User: How can a binder hold a surface that mixes positively charged side chains, aromatic rings and exposed backbone, when every polar group it buries must give up water?

The target is a PA4642 family protein, or possibly one domain of it: MALSQPATFNEEWSDERVFAYLNQLPPSGVNADFHVLYHAFKHMRPTDYERLLTQFIADGRDINAKDPEGQRIHDVIAKFPRQSAPFLEVLAKFA

The starting minibinder is: GEITIEFINMEGDEELKKQVTELVKEIAKEIGREDLKYEVKVEKKDGLYDIEVTVDAPGKNPAKIFVSIPYKTDLFYIIKRIFDFAMDLIDAQ

Structure prediction before any mutation:
Amino acid sequence: MALSQPATFNEEWSDERVFAYLNQLPPSGVNADFHVLYHAFKHMRPTDYERLLTQFIADGRDINAKDPEGQRIHDVIAKFPRQSAPFLEVLAKFA
Amino acid sequence: GEITIEFINMEGDEELKKQVTELVKEIAKEIGREDLKYEVKVEKKDGLYDIEVTVDAPGKNPAKIFVSIPYKTDLFYIIKRIFDFAMDLIDAQ
């Protein structure tokens, strides 16, 4: 059964759209670097996420930033097994 | 499973509403869990699409995922992602 989704738009995000996530302000009490990692994870495809992470590291940001419960983005993503493998694979490139 | 879909402030978007409805039905069929109830809300608001999926399973806490996006071209991908998030939460219980 085919989905009725239009094929007229670019599925790959522009750099402008991807890198705008680096400027997202966190909610109160949440580490800014963690918020960027999580917010991007919720919205991006793994290939867009890789471009984000490349710039994230180049900006000197902390990929090991923790949420309020002490979990890194890797730990949070692992809780979602339907989605985790391609995102964890991307993250592994930036160890 | 039972499916309830609500569209808010989307009068005139009849083709999009039909496409989203068919997508949600296909996702629920692919999941194949007759015990689950699905509630989907899609609202067009302030230049954004606010999407909320609730999955309710007997004996478990409902899994509710909300995402807000600016482009309708990502709507179908995001709806699939939200269902996957919700199902992961249900299965973790």

Advisor: It needs to replace that water with polar partners while fitting against the rings. All structures and binding effects discussed here come from computation, not measurement. Each design makes two swaps in the reference, meaning the best binder so far. Residues are the binder's unless assigned to the target.

User: E26 in helix 1 has no lasting contact, while R81 in helix 2 hydrogen-bonds to target Q83 and the backbone of target F41 and M44. Would E26->I with R81->H make a stronger or weaker candidate?

Advisor: Weaker, the prediction suggests, with no reliable placement on the target. Histidine is probably too short to reproduce arginine's hydrogen bonds.

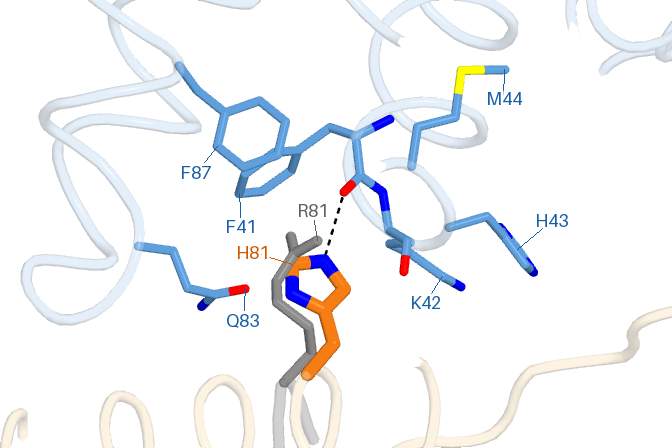
R81->H is shown with the old side chain gray, the new one orange, and target residues including F41, M44 and Q83 blue. Each close-up shows one of several predicted models, with close polar atoms joined by dashes; some don't hold up in repeat predictions, and the text doesn't count them.

User: In helix 2, D84 rests against target R82 and Q83, and M87 also contacts that arginine. What happens to binding with D84->H and M87->I?

Advisor: Predicted binding gets much weaker, and the arrangement is uncertain. Removing an acid near target R82 may hurt, as may putting a beta-branched residue in the helix.

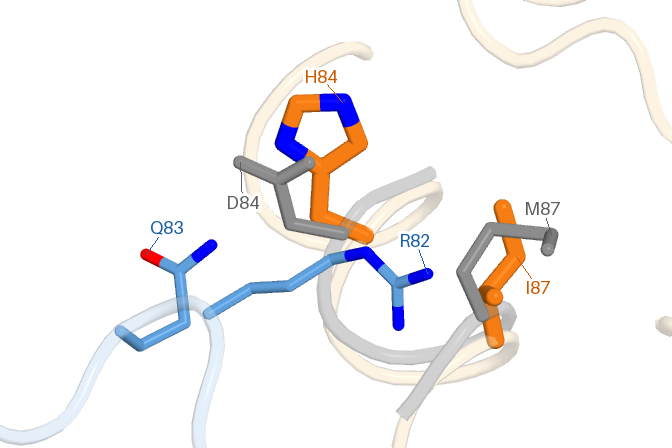
D84->H and M87->I appear beside target R82 and Q83.

User: Loop residue Y71 lies against target R17, and I82 in helix 2 has no regular partner. Would you expect Y71->E with I82->L to destabilise the complex?

Advisor: No, it is predicted to be stabilised, and both swaps enter the reference. E71 only grazes target R17, P70 now rests against it, and L82 makes no lasting contact. Charge attraction or better internal packing could contribute.

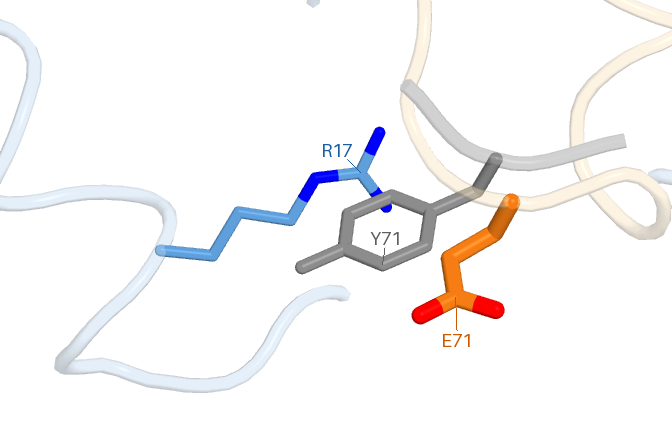
Y71->E appears beside target R17.

User: In helix 2, I78 touches target H43. D88 lies against target F80 and P81, and holds target R82 by a salt bridge and a hydrogen bond to its backbone. Does I78->L with D88->Y improve or worsen binding?

Advisor: It greatly worsens predicted binding, leaving no dependable pose. Tyrosine lacks the charge and may be too bulky for this target loop.

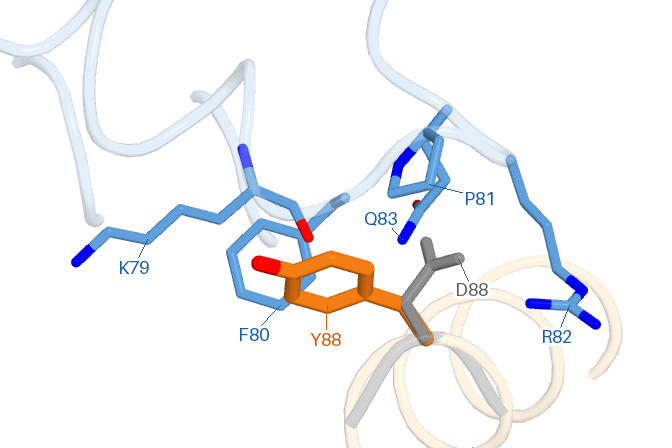
D88->Y is overlaid on the reference pose near target F80, P81 and R82.

User: D91, also in helix 2, joins D88 in salt-bridging target R82. Identify the impact of D88->A with D91->N on binding strength.

Advisor: Computed strength drops sharply, and no convincing complex emerges. The likely cost is losing both charged partners of that arginine.

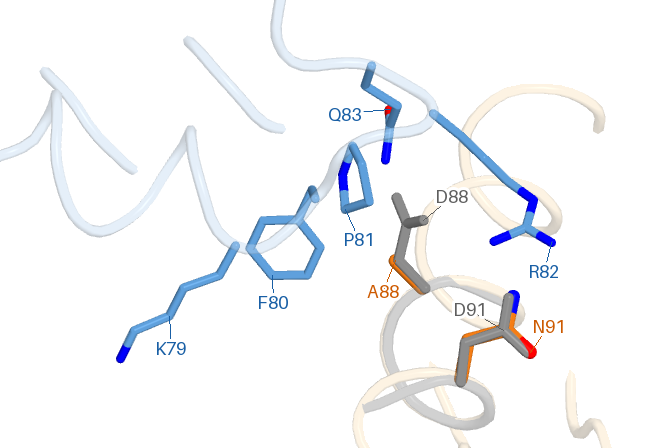
D88->A and D91->N are overlaid on the reference pose around target R82.

User: Q19 in helix 1 lacks a steady contact. Y77 in helix 2 leans on target M44 and R45, hydrogen-bonding to the methionine's backbone. Weaker or stronger with Q19->R and Y77->R?

Advisor: Much weaker in the prediction, with the placement unresolved. R77 gives up the ring and may repel target R45.

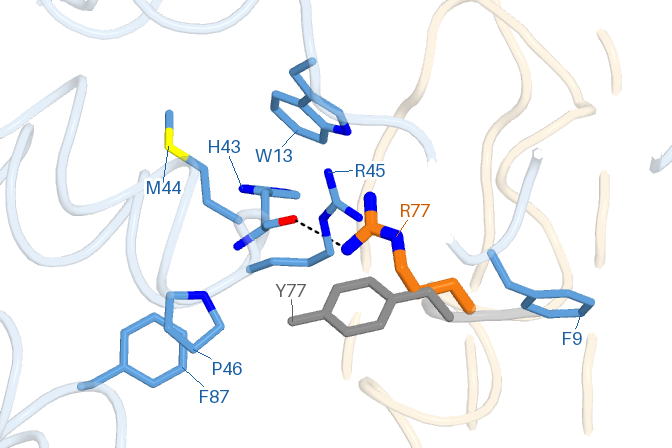
Y77->R appears with target M44, R45 and P46.

User: F85 in helix 2 nestles among target F41, K42, F80 and Q83, while D91 pairs with target R82. Would F85->L with D91->E be a stronger or weaker candidate?

Advisor: Weaker, as modelled. L85 keeps the same neighbours, but E91 loses the salt bridge and the binder shifts, parting Y77 from target R45. Side-chain shape seems to matter even when charge and hydrophobicity are preserved.

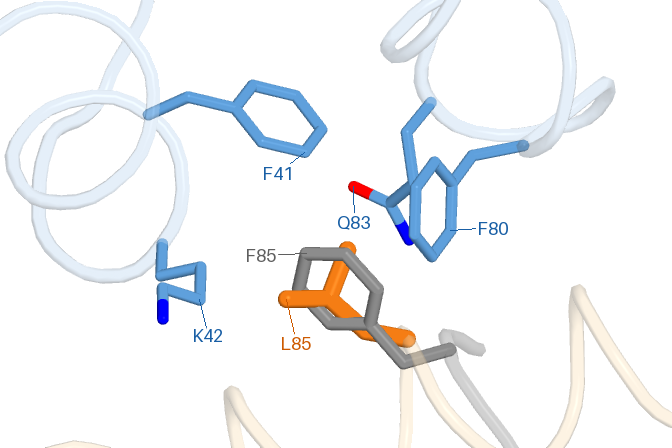
F85->L appears among target F41, K42, F80 and Q83.

User: Y77 contacts target M44 and R45, and D91 bridges to target R82. What happens if we go with Y77->I and D91->K?

Advisor: Binding is expected to weaken greatly, with no trustworthy pose. Isoleucine cannot supply tyrosine's side-chain hydrogen bond, and lysine probably repels target R82.

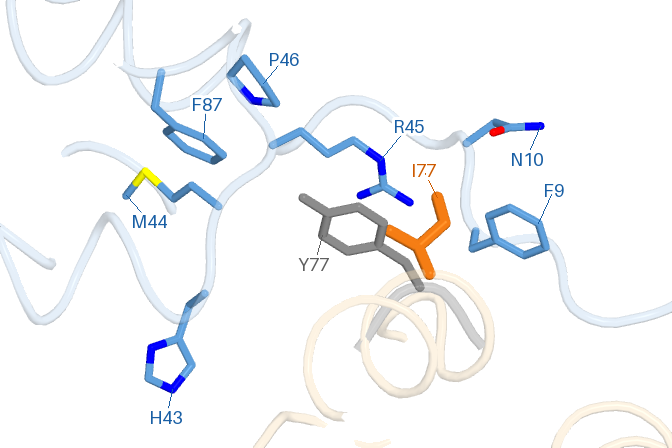
Y77->I is overlaid on the reference pose near target M44 and R45.

User: P70 in strand 4 touches target R17, and loop residue K72 has no lasting contact. Would P70->W with K72->R destabilise the complex?

Advisor: No, the modelled complex is more stable, so this becomes the reference. W70 lies against target R17, and R72 brushes target F9 and R17. I69 gains contact with target W13 and H43, while target R17 trades its salt bridge with D74 for a hydrogen bond with T73. Tryptophan's broad ring plausibly suits arginine's flat, charged group.

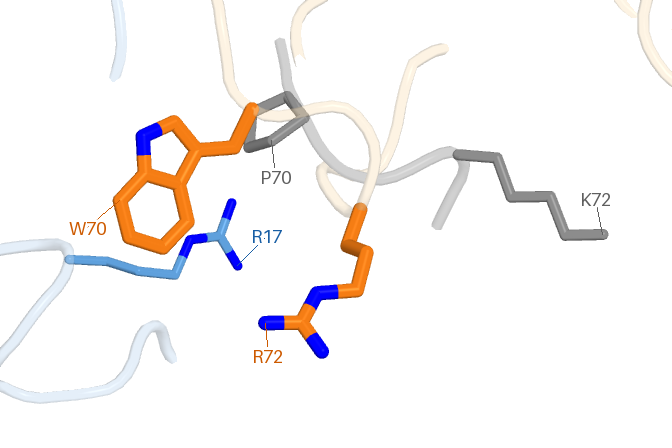
P70->W and K72->R appear beside target R17.

User: F85 sits against target F41 and F80, and D88 holds target R82. Can you tell me whether F85->N with D88->N improves or worsens binding?

Advisor: It worsens computed binding severely, and the binder finds no clear position. Asparagine probably replaces neither the ring's packing nor the acid's charge.

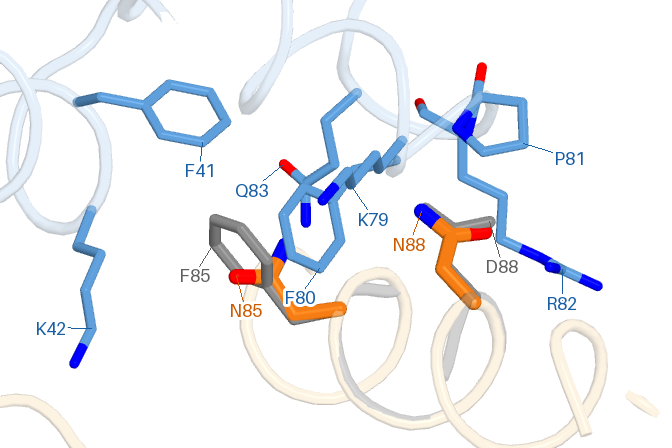
F85->N and D88->N are overlaid on the reference pose near target F41, F80 and R82.

User: E26 has no regular partner, and W70 covers target R17. What is the impact of E26->L with W70->Q?

Advisor: Predicted binding strength decreases. L26 skims target M1, Q70 makes no lasting contact, and the pose shifts, separating I69 from target W13 and H43. Other residues engage target R17, but apparently do not compensate for the ring.

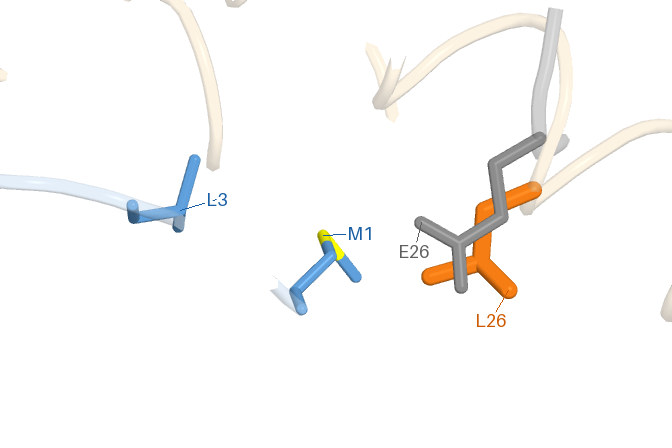
E26->L appears near target M1 and L3.

User: W70 meets target R17, while R81 bonds to the target backbone and rests on target F87. Weaker or stronger with W70->S and R81->M?

Advisor: Far weaker by prediction, without a credible pose. Serine offers little packing surface, and methionine lacks arginine's hydrogen-bond donors, so both patches may suffer.

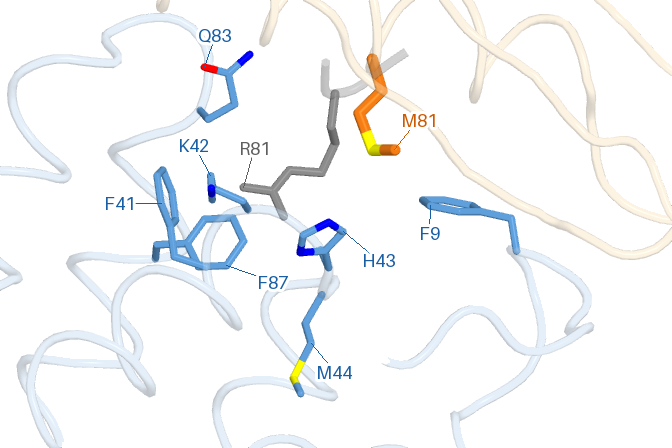
R81->M appears among target F41, M44, Q83 and F87.

User: S68 in strand 4 grazes target H43, and F85 fits among target F41, K42, F80 and Q83. Is S68->Q with F85->Y a stronger or weaker candidate?

Advisor: Much weaker, the prediction suggests. Q68 still only grazes target H43. Y85 hydrogen-bonds to target Y38 but leaves target F41 and Q83, and F66 loses its backbone hydrogen bond with target K42. Accommodating the hydroxyl may cost more than its bond returns.

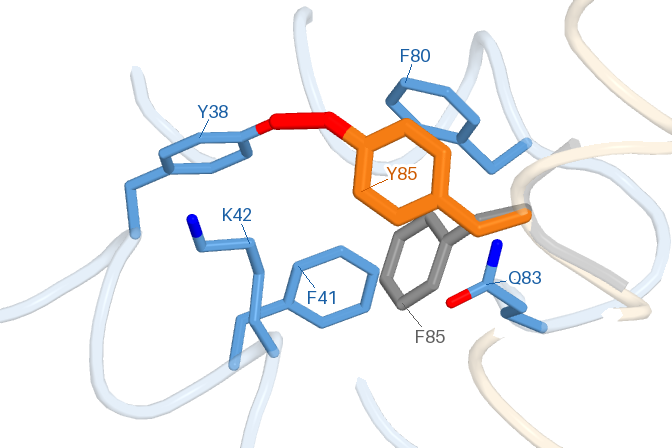
F85->Y appears with target Y38, F41, K42 and F80.

User: Loop residue T73 hydrogen-bonds to target R17, and R81 to target F41, M44 and Q83. What happens with T73->E and R81->I?

Advisor: Modelled binding gets far weaker, and the geometry is unsettled. Isoleucine's side chain cannot donate hydrogen bonds, which fits the earlier losses at 81, though E73 may contribute.

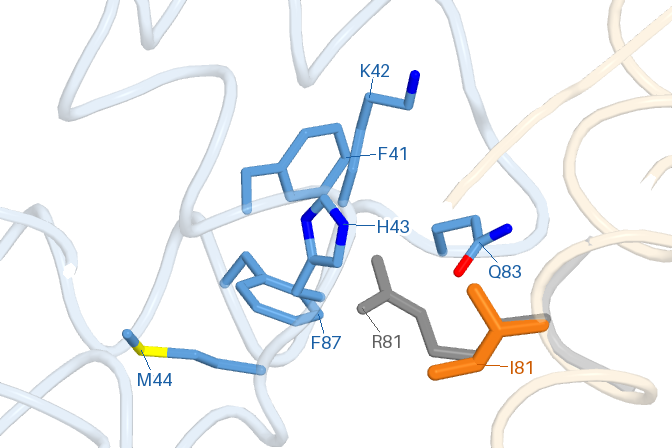
R81->I is overlaid on the reference pose near target F41, M44 and Q83.

User: Neither E15 in helix 1 nor D56 in strand 3 consistently touches the target. Would you expect E15->K with D56->T to destabilise the complex?

Advisor: No, stabilisation is predicted, and the reference takes both swaps. K15 meets target S4, and L16 and L75 settle against target Q5, while T56 has no steady contact. The gain may come from engaging the target's N-terminal segment.

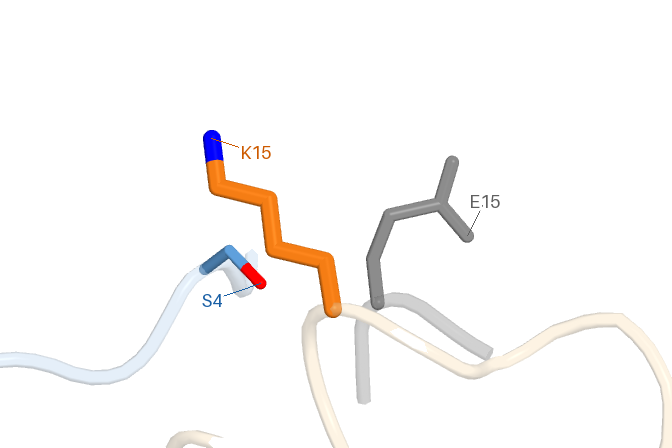
E15->K appears beside target S4.

User: T73 now hydrogen-bonds to target Q5 and R17, and F76 in helix 2 touches target L3. Does T73->Y with F76->S improve or worsen binding?

Advisor: It markedly worsens predicted binding. Y73 rests on target R17 and S76 on target F9, but K15, L16 and Q19 lose contacts with target S4 and Q5. The old pair may help position that segment.

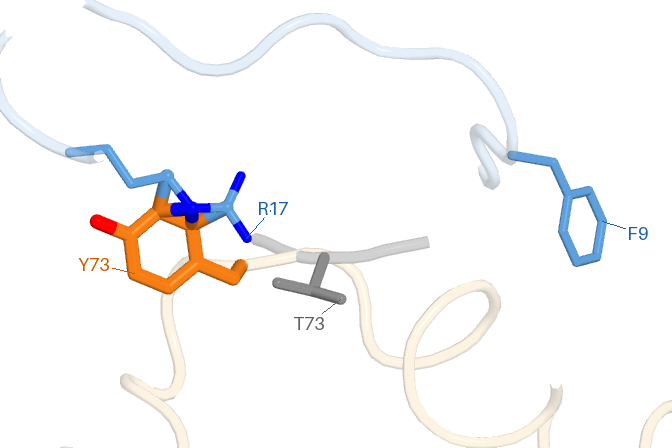
T73->Y appears with target F9 and R17.

User: F76 touches target L3, and R81 now bonds to the backbone of target F41, K42 and M44. Identify the impact of F76->L with R81->N.

Advisor: Computed binding strength falls steeply, with no reliable arrangement. Asparagine can donate hydrogen bonds but probably lacks the reach and charge needed here.

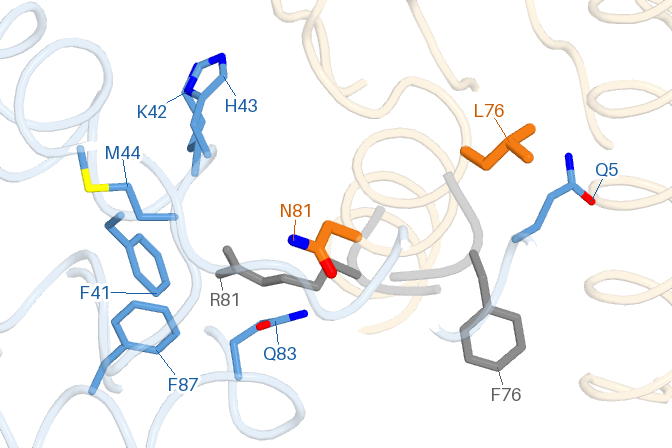
R81->N and F76->L appear with target Q5, F41, K42 and M44.

User: V20 in helix 1 has no steady target partner, while D88 grips target R82. Weaker or stronger with V20->K and D88->Q?

Advisor: Much weaker, as predicted, and the placement is doubtful. Glutamine forfeits the salt bridge, and lysine might disturb the binder's own packing.

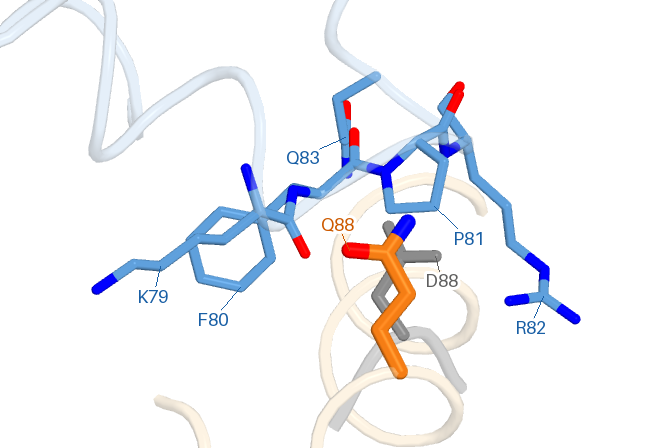
D88->Q is overlaid on the reference pose near target F80, P81 and R82.

User: V67 in strand 4 touches target K42 and H43. R72 rests on target F9 and makes a backbone hydrogen bond with target R17. Would V67->A with R72->K be a stronger or weaker candidate?

Advisor: Far weaker, it seems from the prediction. A67 retains only target H43, K72 has no lasting contact, and helix 1 loses packing against target L3, S4 and Q5. Trimming these side chains may loosen the wider fit, though the local contacts don't explain the distant losses.

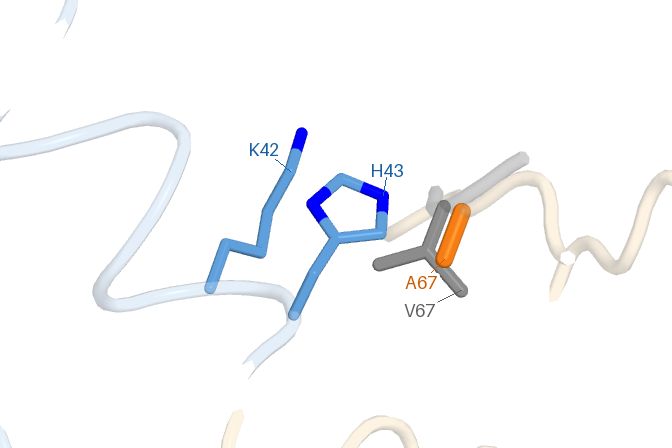
V67->A appears beside target K42 and H43.

User: Which design comes out best, and what does this target want?

Advisor: The best carries Y71->E, I82->L, P70->W, K72->R, E15->K and D56->T. It is predicted to bind far better than the start, with a confidently modelled interface.

Its sequence is: GEITIEFINMEGDEKLKKQVTELVKEIAKEIGREDLKYEVKVEKKDGLYDIEVTVTAPGKNPAKIFVSIWERTDLFYIIKRLFDFAMDLIDAQ

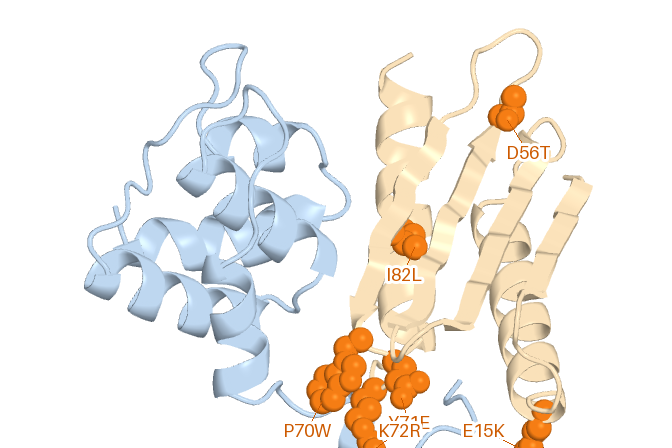
The final complex shows the target in pale blue, the binder in pale orange, and side chains changed from the start as orange spheres.

The predictions favor a helix 2 with arginine at 81 to reach the target backbone, phenylalanine at 85 against target F41 and F80, and aspartates at 88 and 91 for target R82, with D84 and M87 alongside. They also favor aromatic rings at 70 and 77 against target R17 and R45, and hydrophobic V67 and I69 by target H43. R72 and T73 engage target R17, while K15, L16, Q19, L75 and F76 extend the interface over the target's N-terminal segment.

Because the swaps come in pairs, each individual preference is an inference. Still, the predictions argue against replacing R81, removing acids near target R82, placing positive charge at 77 or 91, shrinking 67, 70 or 76, and assuming that leucine or tyrosine can stand in for F85.